Designing a minibinder against a nematode mRNA decay protein

The target is a Strongyloidea nonsense-mediated mRNA decay protein, identified by orthology to C. elegans and possibly a single domain: MRLSPIENRRGTLKQDGSTPAAKPTPATTECKARSCCATLKEIILSPTWSNFLIPTTIGIIVYVLYKGLFKSIMDRVAKYCRSLRKIYDQEGINSSQAVLVRKKIRRILSELAESDENAHALEIFWRTSYYDPLTKLRREKRVDDNWFNVMVSVFCGELQCMLAESPRHAAMYNLYLGDLHRCV

The starting binder has 69 residues: TEEEELRRQLRRLLRRLLRLLQLLRRALQRGGDDDDDDDIDDLLEAIIRIVKQIRKIVKKIIKIIIKKR

Modelled complex:
């Protein structure tokens, strides 16, 4: 896989990258997901379905599929977070589009509420979509204090909804709520 | 028997999972941002629910098998 040969950074040519580059080369996870699906098909069609080892094998295959699904979910969260930053730059943090996209991200993250693996995604969402935008506005000092406090209250309400939906991460949400209260 | 019923339920859930995964693959290949984004998110949610159900049933079947042995 030679996507980035030296000529690549040449400003020489824009090319193009022909780094073959725009290839959506699926990670190893994608290859494993296809293999898992093929294996599940063979098991379902097999006349030896009642074999003692088959349930354990299904458990492993479904676990591998779940790990691949987790990556897909994280890619979508990252996509929506990038879109949200563009919306913040163009329309502001209180625009109707910003509210809708934050709600989409919260919906996706609530599906992961029972997994420690989603704590990293939650931290990124908090920092990039709530904390950093607010502290940037505070630093700019042109923001009306009343409007800023309303936005903090709106963000607190959104975090409280997440806390209610995902008590497993209550410690993280309570820290975030504390951080928001300190901004007022 | 209870084990036979659980295995039949597992087979039904696995078939539904495979269908949802195929729909997800098709949706990801289309790559649209508008209507496809909501479809992809709905598919992911449905698949996660099925995966949780399958894991629960597999644990029950394994527990029954271990008791017999």

The site is mostly helical. Binder helix 1 lies against the target's Cys37, Leu40, Ile44, Trp49 and Ile58. Helix 2 runs from the target's charged Arg76, Lys104, Arg107 and Glu111, past Ile73 and Tyr66, to Pro55. All structures and binding effects here come from prediction, not measurement.

Would L10F be a step backward for this binder? Yes, predicted binding worsens greatly. Leu10, in helix 1, rests against the target's Ile58, whereas the mutant has no reliable placement. A rigid ring may not fit here, and the starting design remains the current lead.

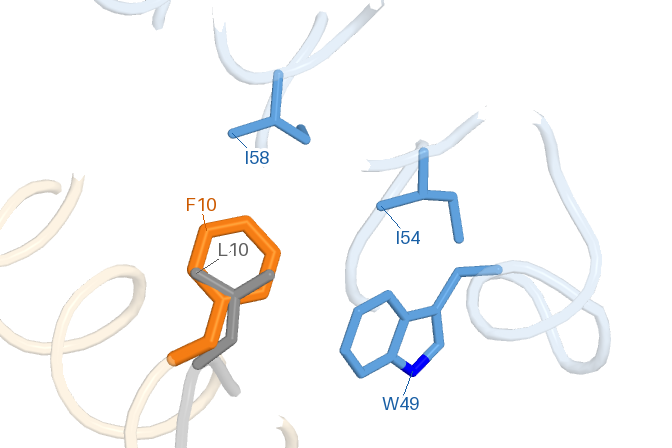
L10F near target Trp49, Ile54 and Ile58, with the old side chain gray, the new one orange and target residues blue. Only one of the repeated predictions is pictured each time, with dashes for its possible hydrogen bonds; the description keeps to bonds found in a majority of the models.

Might the L28E mutant be expected to bind more poorly? No, it should bind better, and it becomes the current lead. Neither residue at this helix 1 position touches the target consistently, though binder Arg7 now meets target Pro55. Glutamate may suit an exposed spot, but its own contacts do not explain the gain.

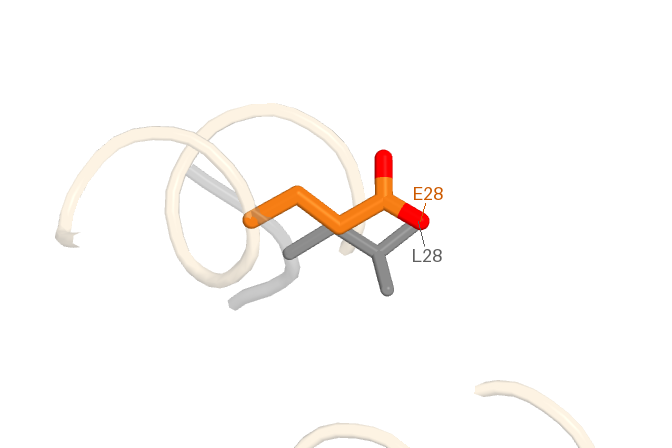
L28E, with no target residue near enough to draw.

Does L18F+E45W improve complementarity with the target? No, predicted binding is about the same, so neither is kept. In helix 1, Leu18 touches target Cys37, Leu40 and Lys41, while phenylalanine touches Lys41 and Ile44. In helix 2, tryptophan gives up Glu45's salt bridge to target Arg107, but removes a like charge beside Glu111 and reaches Leu112. Binder Arg11 also loses its hold on target Ile44, so gains and losses may cancel.

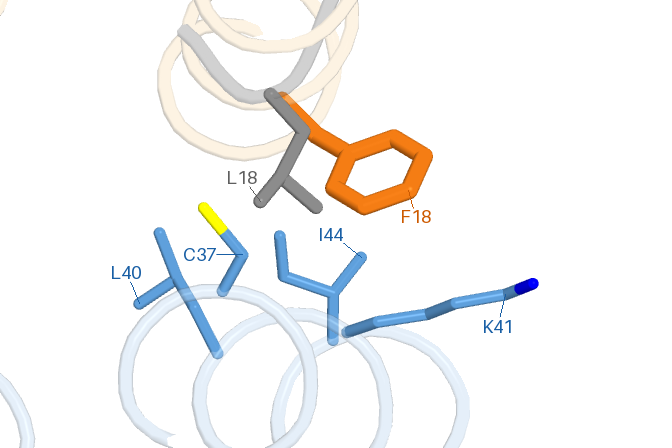
L18F beside target Cys37, Leu40, Lys41 and Ile44.

Does L14N+L24V+V51I reduce binding? Yes, severely in the prediction, and the mutant is dropped. The binder sits differently: position 14 leaves target Leu40, Ile44 and Ile58 for Ile60 and a hydrogen bond to Thr57. Position 24 grazes target Ser72 instead of Leu69, and position 51 trades Val62 and Tyr66 for Leu65. Polar asparagine in a hydrophobic patch is a plausible cause, though it is not tested alone.

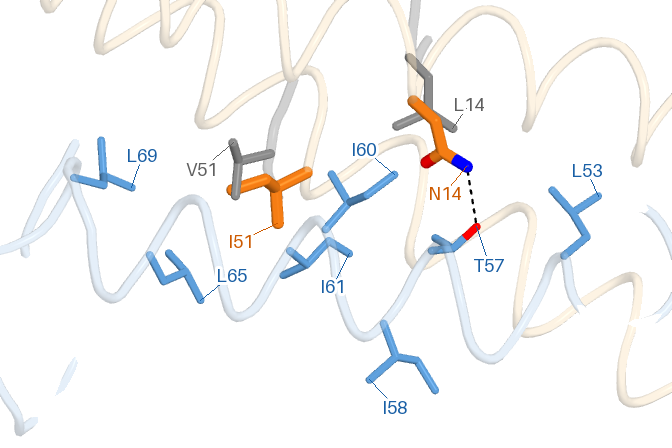
L14N and V51I with target residues including Thr57, Ile58, Ile60 and Leu65.

Does I48Y leave binding increased, decreased or unchanged? Essentially unchanged, as modelled, and the current lead stays. Ile48, in helix 2, touches target Ile73, whereas tyrosine reaches Tyr66 and Leu112, and binder Lys52 gains a salt bridge to target Glu114. There seems to be room for a ring, but little reward.

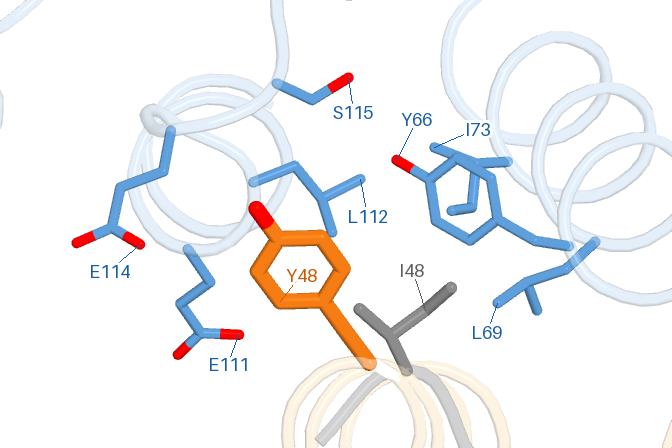
I48Y among target residues including Tyr66, Ile73, Leu112 and Glu114.

Would R7Q set the binder back? No, it is a predicted step forward and is kept. Early in helix 1, Arg7 hydrogen-bonds to the target backbone at Trp49 and Ser50 and touches Pro55. Glutamine keeps the Trp49 bond and lies against that residue, while binder Arg11 gains a bond to the backbone of target Ser46. Although some packing is lost elsewhere, the shorter, neutral side chain may fit this loop better.

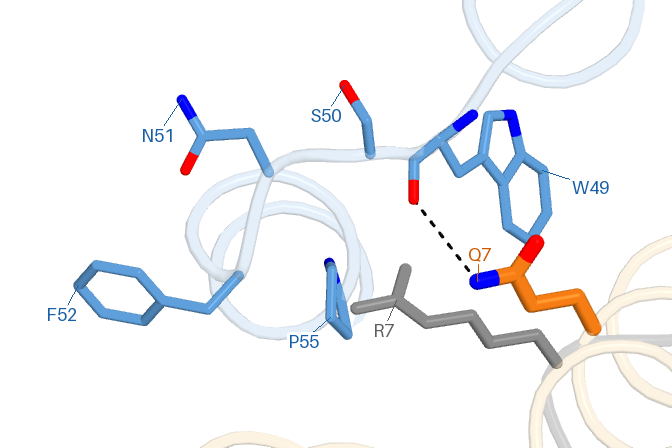
R7Q beside target Trp49, Ser50 and Pro55.

Might L14D+L17M+L44Y be expected to weaken binding? Yes, far poorer binding is expected, and the mutant is discarded. In the current lead, Leu14 sits among target Leu40, Ile44 and Ile58, Leu17 brushes Val62, and binder Leu44 meets target Ile73. The mutant cannot be placed with confidence. Burying aspartate would be costly, which echoes the asparagine result, but the other mutations may contribute.

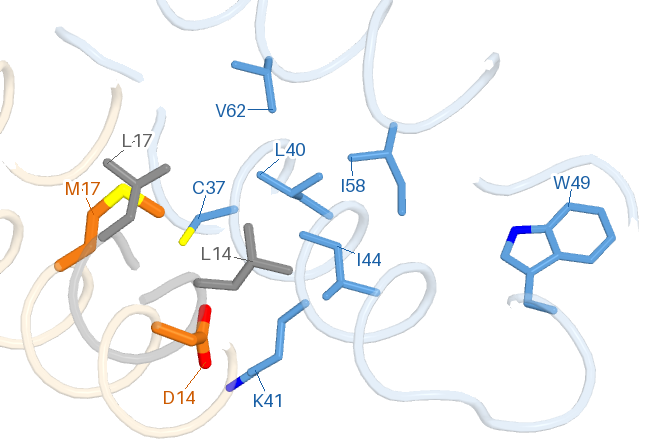
L14D and L17M near target residues including Leu40, Ile44, Ile58 and Val62.

Does R25E make for a better interface? No, predicted binding worsens, so it is not kept. Arg25, in helix 1, only skims target Cys37, whereas glutamate forms a salt bridge with Arg34. Binder Asp37 loses some packing against target Arg76, but the contacts give no clear explanation. A new salt bridge is no guarantee of a gain.

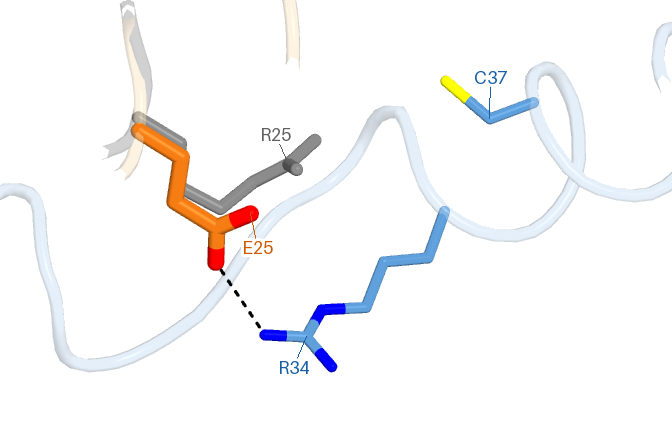
R25E with target Arg34 and Cys37.

Does R25W+E45I reduce binding? No, it increases predicted binding and becomes the current lead. Tryptophan covers target Ala33 and Cys37, where arginine made little contact. Isoleucine replaces Glu45's salt bridge with nonpolar contact against target Arg107 and Glu111, removing the like-charge pairing with Glu111. Binder Ile48 also regains target Ile73. Either mutation could be responsible, and the earlier mutant containing E45W warns that removing this charge does not always bring a net gain.

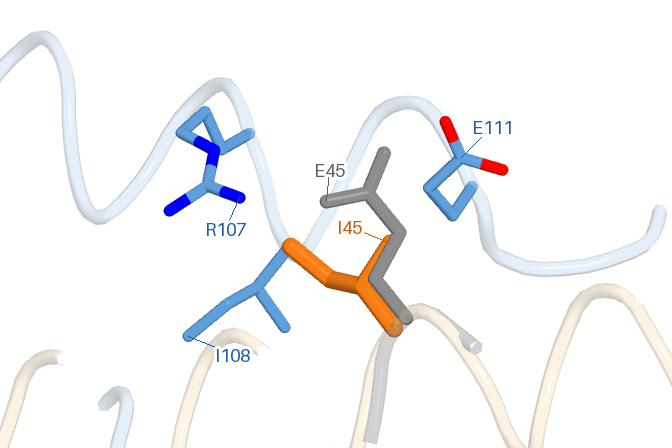
E45I against target Arg107, Ile108 and Glu111.

With L21F, is binding higher, lower or the same? Much the same in the model, so leucine stays. This helix 1 residue touches target Leu65 and Leu69, and the ring adds Cys37. Meanwhile, binder Glu28 loses a hydrogen bond it had by now formed with target Ser72, perhaps offsetting the addition.

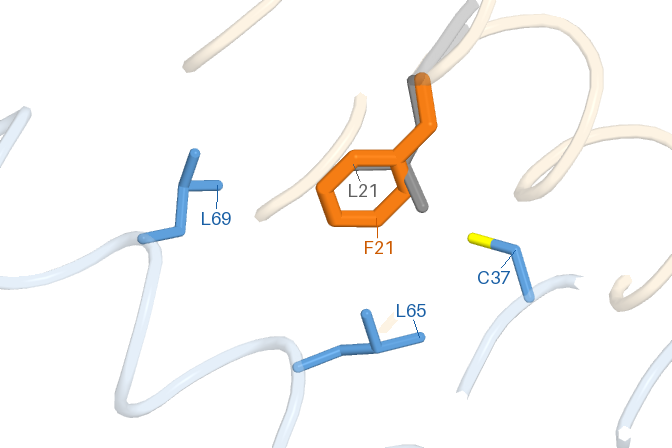
L21F with target Cys37, Leu65 and Leu69.

Would D34E be a step backward? No, the prediction is more like standing still, and it is not adopted. Neither acid at this helix 2 position makes lasting contact with the target, so the extra length probably has little to act on.

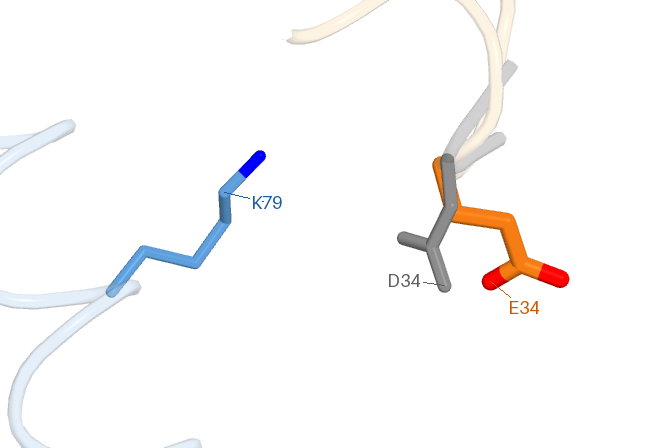
D34E near target Lys79.

Might the I65M mutant bind more poorly? No, predicted binding is similar, and the current lead stays. Near the end of helix 2, isoleucine touches target Phe52, and methionine extends to Asn51 and Pro55 as well. Broader contact at this edge appears to add little.

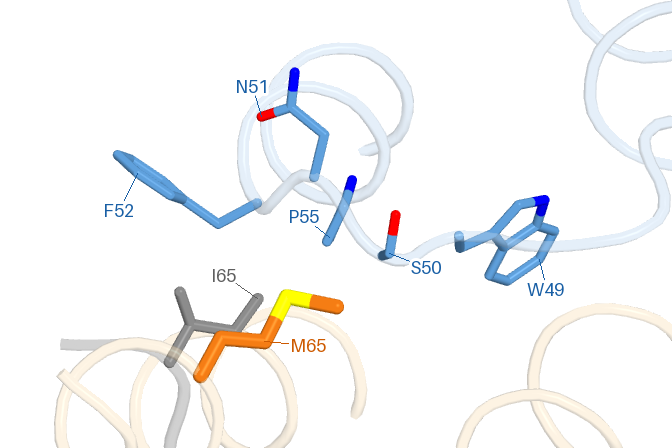
I65M beside target residues including Asn51, Phe52 and Pro55.

Does L17F+L21F improve the fit to the target? No, computed binding worsens, and the pair is dropped. Phe17 adds target Leu40 and Leu65 to leucine's Val62 contact, and Phe21 again adds Cys37. However, binder Gln7 loses target Trp49, and binder Leu10 loses target Ile58. Since L21F alone is neutral, Phe17 is implicated, by itself or alongside the second ring, perhaps by nudging helix 1 out of place.

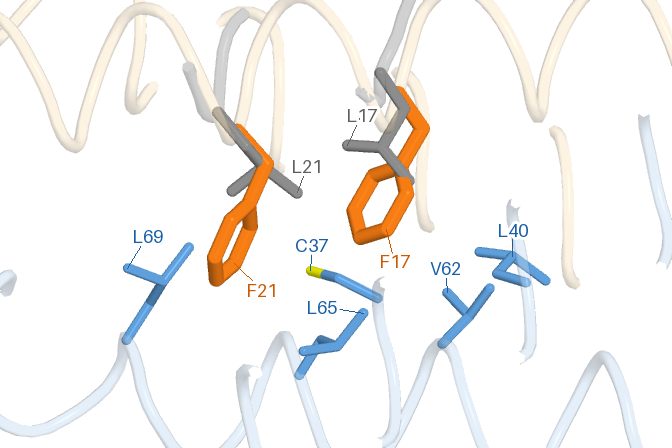
L17F and L21F with target Cys37, Leu40, Val62, Leu65 and Leu69.

Does D37Q+I47L+R55M lower binding? No, predicted binding rises, and all three helix 2 mutations are kept. Glutamine gives up Asp37's salt bridges to target Arg76 and Lys79 but still hydrogen-bonds to Arg76. Leu47 touches target Leu69, as isoleucine did. Where Arg55 only brushed target Tyr63, methionine nestles against Val62, Tyr63 and Tyr66. That hydrophobic fit is an appealing explanation, though no mutant isolates it.

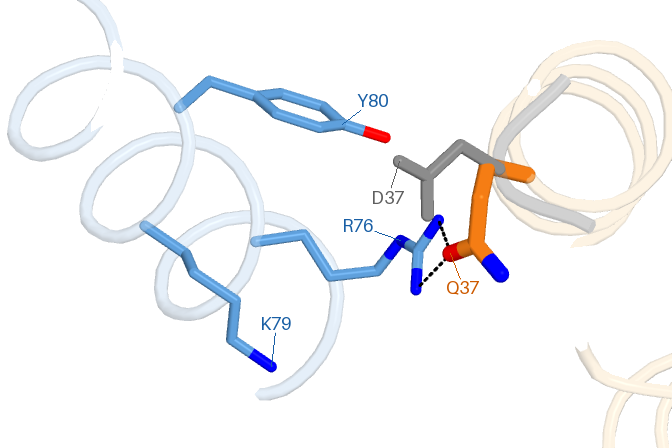
D37Q beside target Arg76, Lys79 and Tyr80.

Does R11Q+L21M+I61M raise binding, lower it or leave it alone? Predicted binding hardly moves, so none is kept. Glutamine retains Arg11's contact with target Trp49 but loses its hydrogen bonds to the Ile44 and Ser46 backbone. Met21 settles against target Cys37, which leucine only grazed, and position 61 still meets Pro55. Arg11's bonds may be dispensable, or their loss may be compensated.

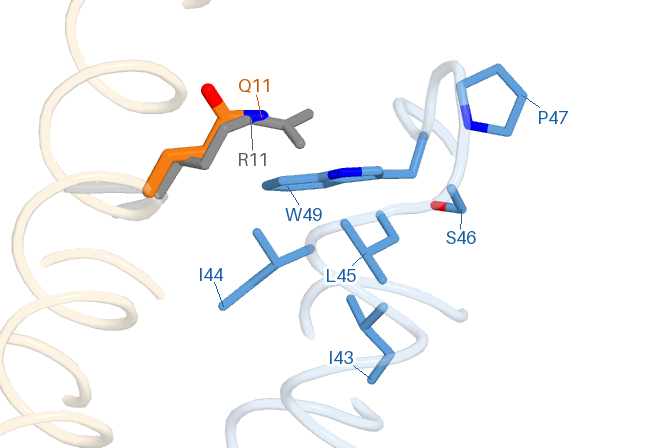
R11Q near target residues including Ile44, Ser46 and Trp49.

The best design overall carries R7Q+R25W+L28E+D37Q+E45I+I47L+R55M. Its interface is confidently modelled, and it is predicted to bind far better than the start: TEEEELQRQLRRLLRRLLRLLQLLWRAEQRGGDDDDQDDIDDLLIALIRIVKQIMKIVKKIIKIIIKKR

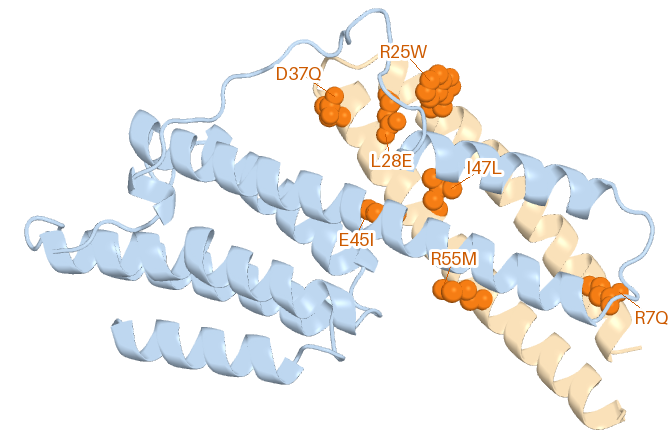
The final complex, with the target pale blue, the binder pale orange and side chains that differ from the start as orange spheres.

What does this target want from a binder? On helix 1, the predictions favor leucines at 10, 14 and 18 against the target's hydrophobic Leu40, Ile44, Trp49 and Ile58, with glutamine at 7 beside Trp49. They also favor glutamate over leucine at 28. On helix 2, they favor nonpolar side chains at binder positions 44, 45, 47, 48, 51 and 55, covering the target from Val62 to Ile73 and around Ile108 and Leu112. Binder Asp38, Asp41 and Asp42, never varied, pair with target Lys104, Arg76 and Arg107, and binder Arg49 with target Glu111.

The predictions disfavor phenylalanine at binder position 10, phenylalanines at 17 and 21 together, and glutamate at 25, where tryptophan is retained. Polar residues at 14 also look risky, although they are only tested alongside other mutations.